The surface covered by this binder is a compact patch made of helices and the loops beside them. An exposed phenylalanine sits near its middle, flanked by arginine and lysine side chains that give the area a positive character, with small and polar residues around the rim. It belongs to a helix-turn-helix transcriptional regulator from an unclassified Adlercreutzia, a member of a family best known for binding DNA. The binder is a nanobody. No binding was measured here: structures and outcomes alike are the output of computed predictions.

Target sequence: MEERRLIGSRIAFARKAAQLNQAELGREIGVSGQTISNWETARYVPSASDVVALSKTLHCSSDFLLGLSDSFTFTQRNRSSHLR

Starting nanobody sequence: QVQLVESGGGLVQAGGSLRLSCAASGRTDSIDNIGWFRQAQGKEREFVATINWSIGATYYTNSVKGRFTISRDDATNTVYLQMNSLKPEDTAIYYCAAEVEDSDSTLQDQGAYDYWGQGTQVTVSS

Backbone model:
Amino acid sequence: MEERRLIGSRIAFARKAAQLNQAELGREIGVSGQTISNWETARYVPSASDVVALSKTLHCSSDFLLGLSDSFTFTQRNRSSHLR
Amino acid sequence: QVQLVESGGGLVQAGGSLRLSCAASGRTDSIDNIGWFRQAQGKEREFVATINWSIGATYYTNSVKGRFTISRDDATNTVYLQMNSLKPEDTAIYYCAAEVEDSDSTLQDQGAYDYWGQGTQVTVSS
């Protein structure tokens, strides 16, 4: 499997677990929802600064997002567990 | 089209364990996520856990974290839900469900799941 597809799938999973749609995630990190979609479908690869922003916003390690670790964990409770 | 068949339900004492199976067939290469939902008598269906088909990432509702483990067997296209330390409040019909198209939805939203199994009853006696 291509590495960029794995990164895109991991972004999508983390976003969905955080209960954010693509437009909402885009607003949180300062990109368009279309940019999120392009990353998730592997049309484009996020930059290193984009991965840092995703990691902070989605509360998951950059190693998970980059496919360097299989460990994925959200904290048990944070205010974003009920994001709308 | 995807078909899902649950098995492994039954009656168990509180503190006991059960393993549910969800066998997937059909166009399984189209599956994005497999989730488990449960519905207790008189209640709404609720999210339990999800596994991503290709990358193996998992997510659990808070009430089952540390007690339930979701996994996939690549060779048999089967997803398992290992349920340990069962409590009477875990009593429900358990459904597995497949999300097959990338969607702008959440893991917890049952509307995101396109295909559903028929359910298997889990009963935990005190």
């Amino acid at each position: 499997m291509e590495e960029r597809r794995l990164i895109g799938s991991r972004i999508a999973f983390a976003r969905k677990a955080a209960q954010l749609n693509q437009a909402e995630l885009g607003r949180e990190i300062g990109v368009s929802g279309q940019t999120i979609s392009n990353w998730e479908t592997a049309r484009y690869v996020p930059s290193a600064s984009d991965v840092v922003a995703l990691s902070k916003t989605l509360h998951c390690s950059s190693d998970f997002l980059l496919g360097l670790s299989d460990s994925f964990t959200f904290t048990q409770r944070n205010r974003s567990s009920h994001l709308r | 089209q995807v078909q899902l068949v649950e098995s492994g339900g039954g009656l168990v004492q509180a503190g006991g364990s059960l393993r549910l199976s969800c066998a997937a067939s059909g166009r399984t290469d189209s599956i994005d996520n497999i989730g488990w939902f449960r519905q207790a008598q008189g209640k709404e269906r609720e999210f339990v856990a999800t596994i991503n088909w290709s990358i193996g990432a998992t997510y659990y509702t808070n009430s089952v974290k540390g007690r339930f483990t979701i996994s996939r067997d690549d060779a048999t296209n089967t997803v398992y839900l290992q349920m340990n330390s069962l409590k009477p409040e875990d009593t429900a019909i358990y459904y597995c469900a497949a999300e097959v198209e990338d969607s702008d939805s959440t893991l917890q939203d049952q509307g995101a799941y396109d295909y559903w199994g028929q359910g298997t009853q889990v009963t935990v006696s005190s």

Residues are numbered sequentially along each chain, not by an antibody scheme. In the starting design, binder residues T50, N52, A57 and Y59 in CDR2 and L107 in CDR3 all packed against the target's F13. I55 in CDR2 lay against the target's S9 and R10. Acidic binder residues supplied the charge: D32 in CDR1 and E99 and D102 in CDR3 formed salt bridges with the target's K16, and D104 in CDR3 formed one with its R15. This design was the first reference.

The first mutant carried S105D in CDR3. It scored level with the reference, which stayed in place. S105 had sat loosely near the target's R15, K16 and L20, and D105 kept only a loose approach to K16. An acid beside a lysine might be expected to help, but no salt bridge formed, which may be why little changed.

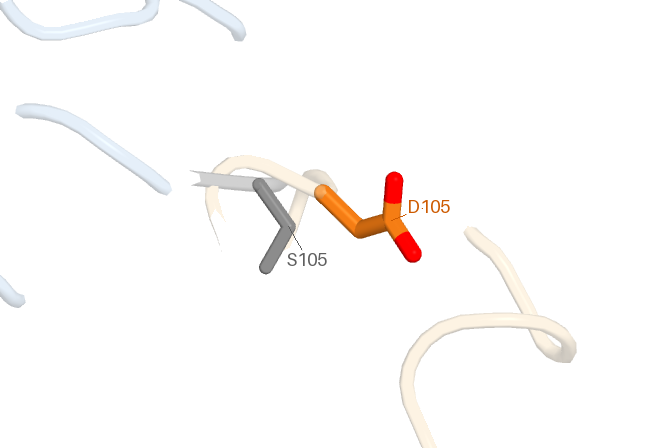
S105D in close-up, with the old side chain in gray and the new one in orange; target residues are blue elsewhere, but none is close enough to be drawn here. Dashes in these pictures mark polar contacts in a single prediction; the text goes by what most predictions agree on, which may be fewer bonds.

Next came I55Q in CDR2 with D104H and L107Y in CDR3. This mutant was expected to be a weaker binder, and the reference was kept. The old side chains had touched S9 and R10 (I55), bridged to R15 (D104) and packed on F13, K16 and A17 (L107). The model could not place the mutant reliably, so no new contacts can be described. Histidine lacks aspartate's firm negative charge, a likely handicap beside R15, but the three changes came together and the blame cannot be divided.

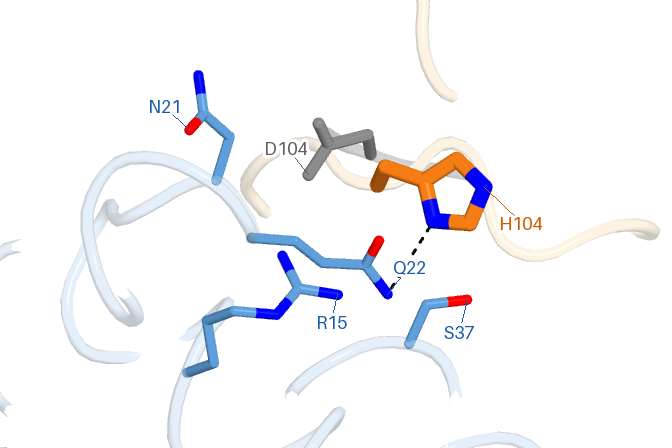
D104H in close-up, with the target's R15, N21, Q22 and S37.

Y59R in CDR2 was then combined with S105D and L107F in CDR3. By the model, the mutant was less likely to bind than the reference, which remained unchanged. Y59 had packed on the target's F13, A17 and F74, and L107 on F13, K16 and A17; the mutant's own placement was too uncertain to read. S105D had been neutral alone, so suspicion falls on the other two. Arginine's charge probably suits the largely nonpolar surroundings of Y59 poorly, though this mutant does not prove it.

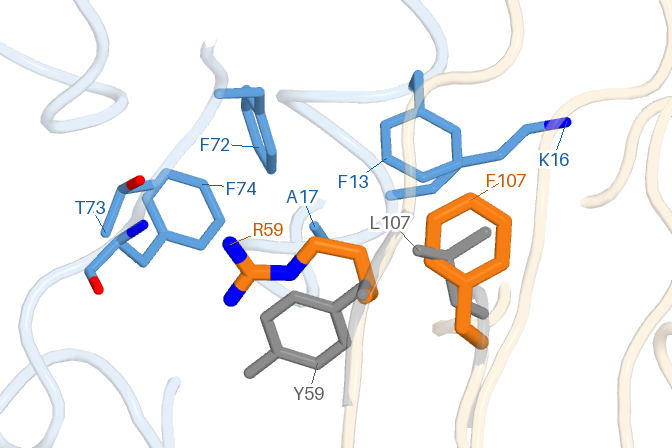
Y59R and L107F laid onto the earlier design's pose, near the target's F13, K16, A17, F72, T73 and F74.

T50Q changed one residue in CDR2. It was computed to be highly unfavorable, and the reference stood. T50 had packed on F13, while the glutamine mutant had no dependable pose. With only one change, the effect belongs to this position: a longer, more polar side chain was probably hard to fit beside the phenylalanine.

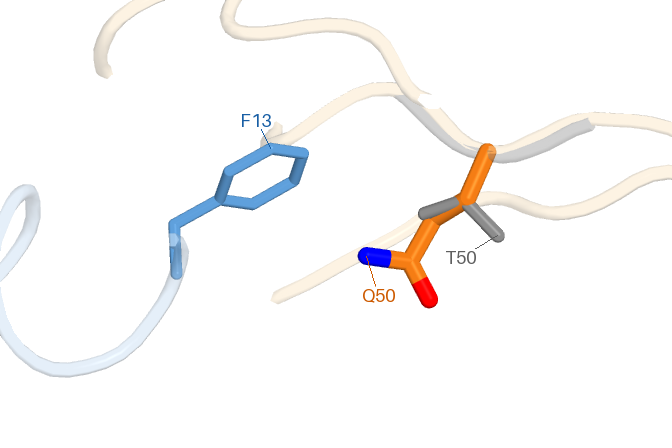
T50Q laid onto the earlier design's pose, beside the target's F13.

The following mutant joined T58E and Y59F in CDR2 to T106Q in CDR3. It was predicted to bind about as well as the reference, so nothing was carried forward. E58 stayed at the edge of contact with F13 and F72, as T58 had. F59 still packed on F13, A17 and F74, and also reached F72. Q106 kept its packing on Q19 and added a side-chain hydrogen bond to that residue's backbone. The ring at 59 appears to have supplied the contacts, since the tyrosine's hydroxyl had made no listed hydrogen bond at this stage.

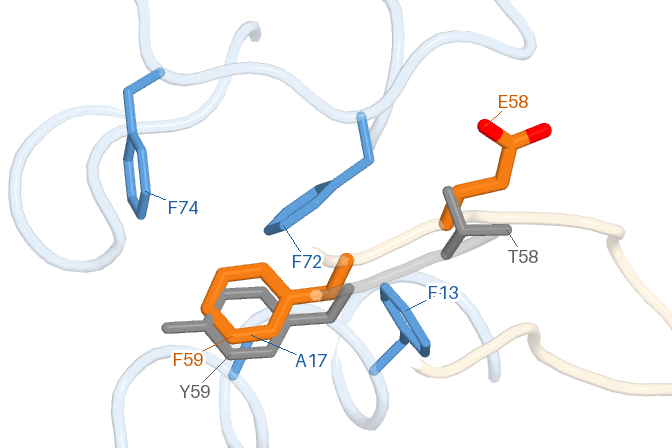
T58E and Y59F in close-up, with the target's F13, A17, F72 and F74.

S103F and S105T, both in CDR3, were tried together. The model saw no real difference from the reference, which was retained. S103 had only grazed R15 and K16; F103 formed a hydrogen bond to R15 through its backbone. T105 stayed loosely near the same two residues. The new bond did not come from the phenylalanine side chain, so it says little in favor of an aromatic here.

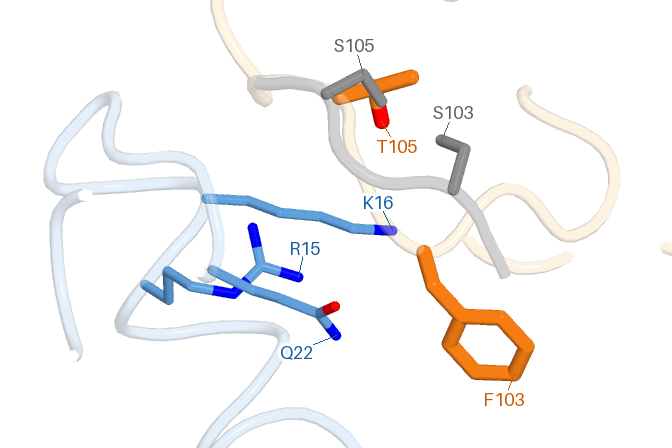
S103F and S105T in close-up, with the target's R15, K16 and Q22.

I55L in CDR2 was paired with L107F in CDR3. This mutant scored above the reference and replaced it, so both changes were carried forward. L55 kept the packing on S9 and R10, and F107 kept that on F13, K16 and A17, although L107's backbone hydrogen bond with K16 was gone. Y59 gained a side-chain hydrogen bond to the backbone of A17, and S103 and S105 each gained a backbone hydrogen bond to R15. An aromatic ring beside F13 is a plausible source of the gain, but the pair was not separated.

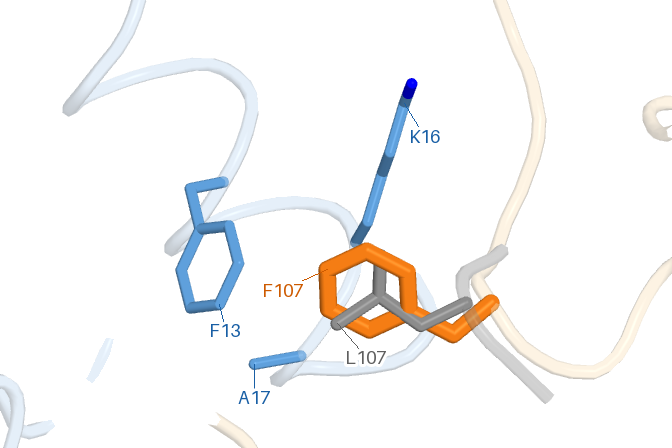
L107F in close-up, with the target's F13, K16 and A17.

With that new reference, N33Y in CDR1 was combined with N52H in CDR2. The mutant was computed to be neutral, and the reference stayed. N33 had been only loosely near F13 and K16, whereas Y33 packed on both. H52 packed on F13 as N52 had. Meanwhile T50 lost its packing on F13, and S105 gained a hydrogen bond to K16. The new contacts may simply have been offset by the lost one.

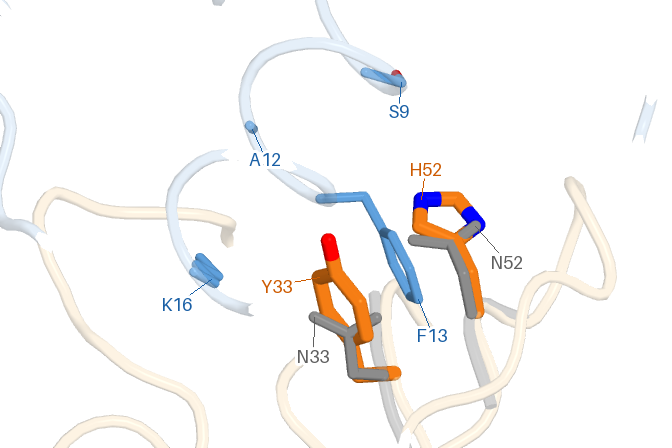
N33Y and N52H in close-up, with the target's S9, A12, F13 and K16.

L55V in CDR2 and S105N in CDR3 formed the next mutant. It was expected to be a weaker binder than the reference, which was kept. V55 still packed on R10 but no longer on S9, and Y59 lost its packing on F74. N105 preserved the backbone hydrogen bond to R15. Valine's shorter side chain probably covered less of the target, though asparagine's share in the result is unknown.

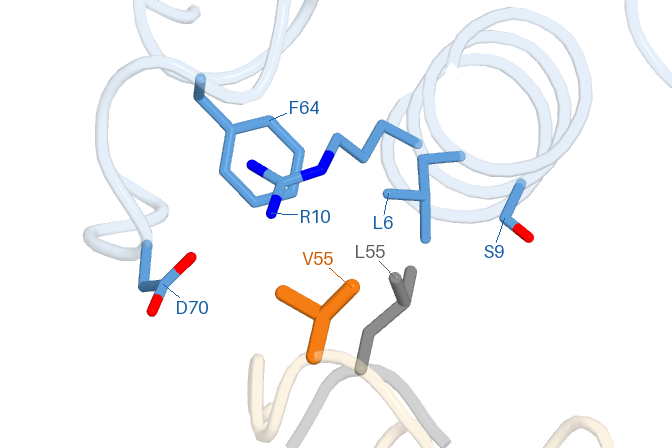
L55V in close-up, with the target's L6, S9, R10, F64 and D70.

A57I in CDR2 was tested with S103Q in CDR3. This mutant scored about the same as the reference, and neither change was kept. I57 retained A57's packing on F13 and F64 and extended it to D70. Q103 kept the backbone hydrogen bond to R15. Elsewhere, L55 lost R10 and Y59 lost F74, so the larger nonpolar side chain seems to have traded contacts rather than simply added them.

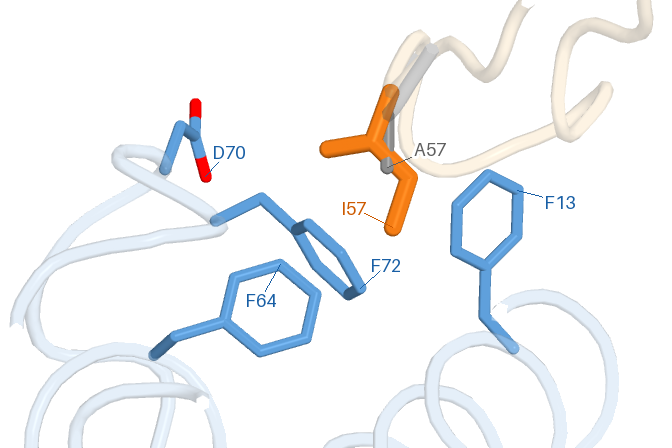
A57I in close-up, with the target's F13, F64, D70 and F72.

Y59G in CDR2 was combined with S105N and Q108I in CDR3. By the model, the mutant was far less likely to bind, and the reference was unchanged. Y59 had packed on F13, A17 and F74 and hydrogen-bonded to the backbone of A17; Q108 had packed on Q19. No trustworthy mutant pose emerged. Glycine has no side chain to replace the tyrosine's contacts, a probable contributor, but the changes were not tested apart.

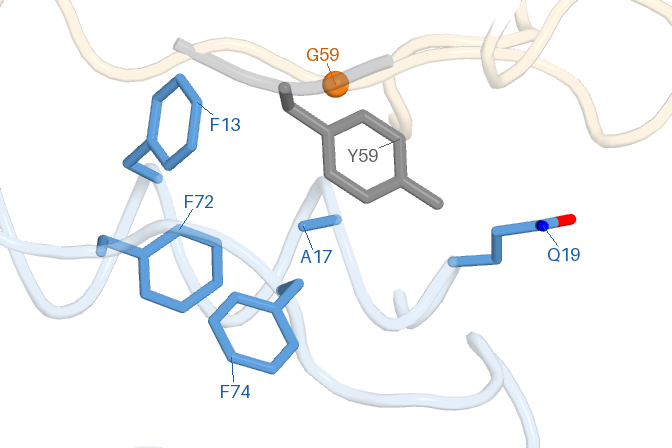
Y59G in close-up, with the target's F13, A17, Q19, F72 and F74.

The next mutant held Y59I in CDR2 and D102R and D104L in CDR3. It was computed to be strongly unfavorable, leaving the reference in place. D102 had bridged to K16 despite lying near the like-charged E40, and D104 had packed on Q22 and hydrogen-bonded to its backbone. The model gave no clear placement for the replacements. Arginine at 102 would set positive charge against K16, a likely penalty, yet the other two changes may have mattered as much.

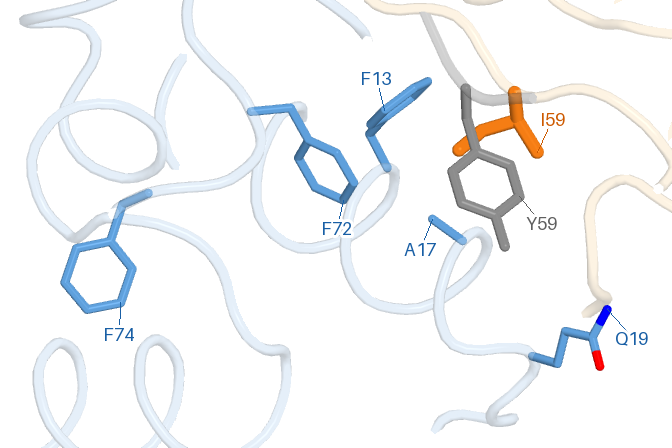
Y59I in close-up, with the target's F13, A17, Q19, F72 and F74.

A57P in CDR2, with S103D and F107L in CDR3, followed. The mutant scored far below the reference, which was retained. A57 had packed on F13 and F64, S103 had bonded to R15 through its backbone, and F107 had covered F13, K16 and A17. The mutant's pose was again unreliable. Proline restricts the backbone and may have disturbed CDR2, but the collapse cannot be pinned on one residue.

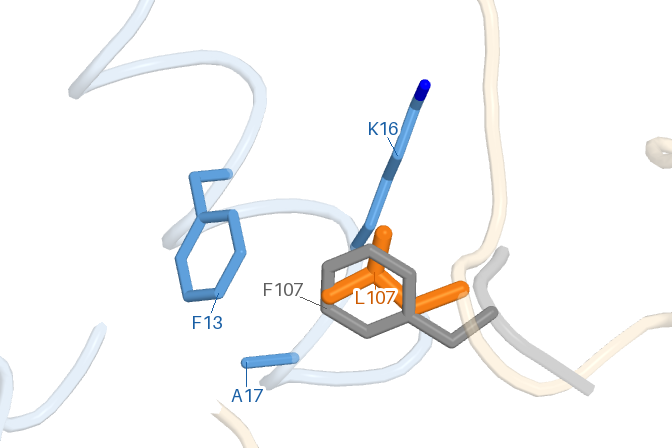
F107L laid onto the earlier design's pose, near the target's F13, K16 and A17.

N33Y in CDR1, A57L in CDR2 and S105G in CDR3 were introduced together. This mutant was expected to be a stronger binder, and all three changes passed into a new reference. Y33 packed on F13, where N33 had only come near, and L57 kept the packing on F13 and F64. G105 preserved the backbone hydrogen bond to R15, and D104 gained backbone bonds to R15 and Q22. These came at the cost of T50 and N52 packing on F13 and L55 packing on R10. More aromatic and nonpolar surface around F13 probably helped, although no single change can claim the gain.

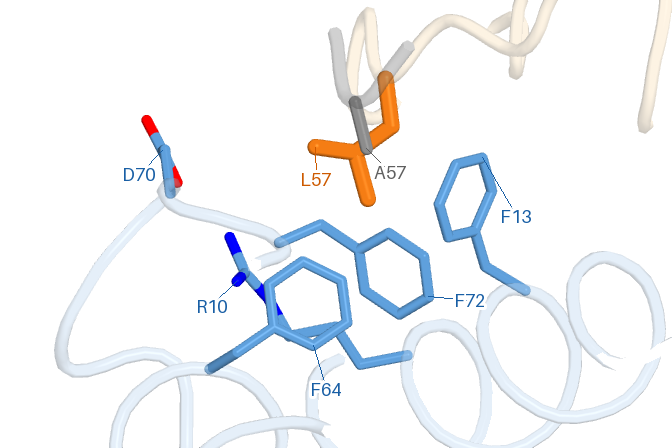
A57L in close-up, with the target's R10, F13, F64, D70 and F72.

D32I, in CDR1, was tried on this updated reference. It was computed to be favorable and became the reference in turn. The starting design's salt bridge from D32 to K16 was no longer present, and neither D32 nor I32 held a steady contact with the target. D102 no longer sat close to E40, while D104 lost its side-chain hydrogen bond to the backbone of Q22. The contacts do not clearly explain the improvement.

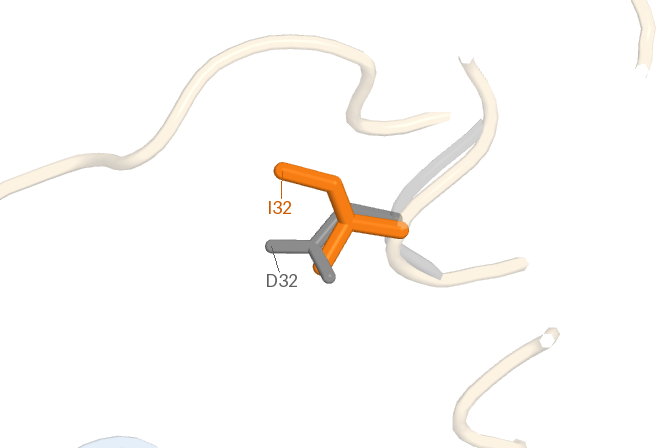
D32I in close-up, with no target residue close enough to be drawn.

L57S altered CDR2 alone. The mutant was predicted to bind far more weakly, so the reference kept L57. S57 still packed on F13 but lost F64. L55 regained R10 and Y59 gained a hydrogen bond to Q19, yet Y59 lost both its packing on F13 and its bond to the backbone of A17. A small polar side chain was probably a poor substitute for leucine between two phenylalanines.

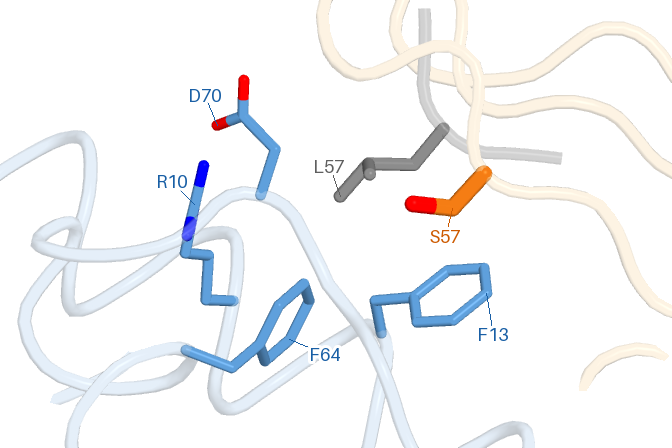
L57S in close-up, with the target's R10, F13, F64 and D70.

Y33I was a change in CDR1. It scored far below the reference, and Y33 was retained. The tyrosine had packed on F13 and K16; isoleucine came only loosely near K16, and S103 lost its hydrogen bond to that lysine. Since isoleucine is also nonpolar, the loss suggests that the larger aromatic side chain mattered here.

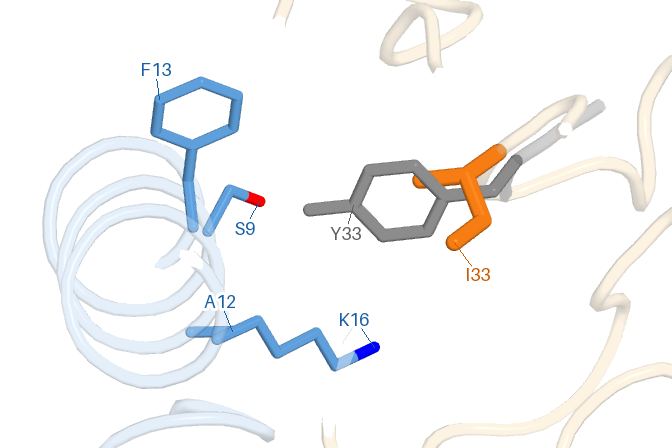
Y33I in close-up, with the target's S9, A12, F13 and K16.

D102L and G105W, both in CDR3, made up another mutant. By the model it was far less likely to bind, and the reference was unchanged. D102 had packed on T41, while L102 packed on E40. W105 kept G105's backbone hydrogen bond to R15 and added one to K16. The listed contacts do not account for so large a drop; tryptophan's bulk is one possible cause, and the loss of the acid at 102 another.

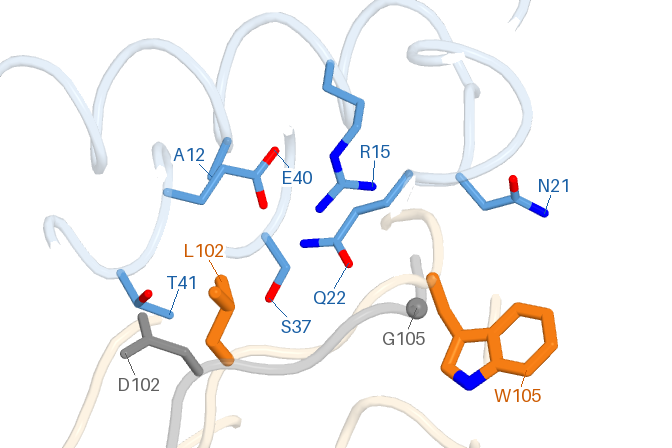
D102L and G105W in close-up, with the target's A12, R15, N21, Q22, S37, E40 and T41.

Y59F in CDR2 was combined with G105Y and T106Y in CDR3. The mutant was computed to be highly unfavorable, and the reference stayed as it was. F59 kept its packing on F13 and A17 but lost the hydrogen bond to A17's backbone. Y105 gave up the backbone bond to R15. Y106 kept Q19 and L20, added packing on N21 and gained a hydrogen bond to E24. D102 lost T41, S103 lost its bond to K16, and D104 lost its backbone bond with Q22. Two bulky tyrosines probably unsettled the CDR3 arrangement, though F59 may have contributed.

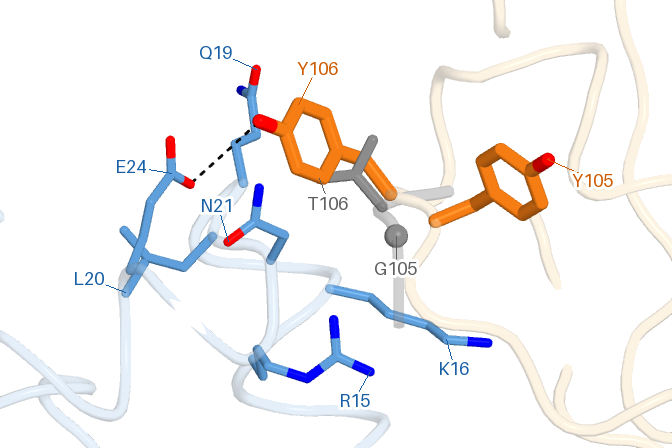
G105Y and T106Y in close-up, with the target's R15, K16, Q19, L20, N21 and E24.

The best design was therefore the reference reached with D32I. It differs from the start by D32I, N33Y, I55L, A57L, S105G and L107F, and is predicted to be a far stronger binder than the starting nanobody.

Final nanobody sequence: QVQLVESGGGLVQAGGSLRLSCAASGRTDSIIYIGWFRQAQGKEREFVATINWSLGLTYYTNSVKGRFTISRDDATNTVYLQMNSLKPEDTAIYYCAAEVEDSDGTFQDQGAYDYWGQGTQVTVSS

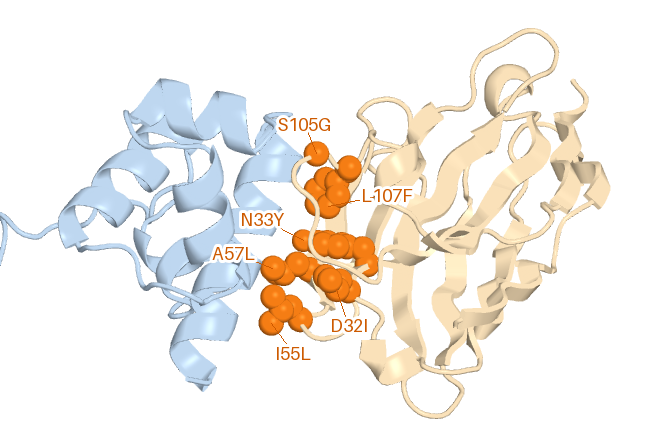
The whole final complex, with the target in pale blue, the binder in pale orange and the side chains that differ from the start as orange spheres.

What this target wants, as far as the predictions show, is a snug, mostly nonpolar cover over F13, held in place by a well-ordered CDR3. Binder position 33 favors tyrosine over isoleucine in the final setting, and position 57 favors leucine over serine; both were tested alone. Position 59 favors an aromatic: phenylalanine was tolerated once, but arginine, glycine and isoleucine appeared only in losing combinations. Phenylalanine at 107 and leucine at 55 belong to the best design, though their separate contributions remain unresolved. Position 50 is best left as a small threonine, since glutamine alone was very costly.

Around the target's R15 and K16, the predictions favor keeping acids at binder positions 102 and 104, since every mutant that replaced either one lost ground, always alongside other changes. E99, which bridges to K16, was never varied. Glycine at 105 fits the best design, while tryptophan and tyrosine there came only with large losses. Positions 58, 103 and 106 tolerated some substitutions. At 32, isoleucine was favored over aspartate without a clear contact to explain it, a reminder that a nearby opposite charge is not always worth keeping.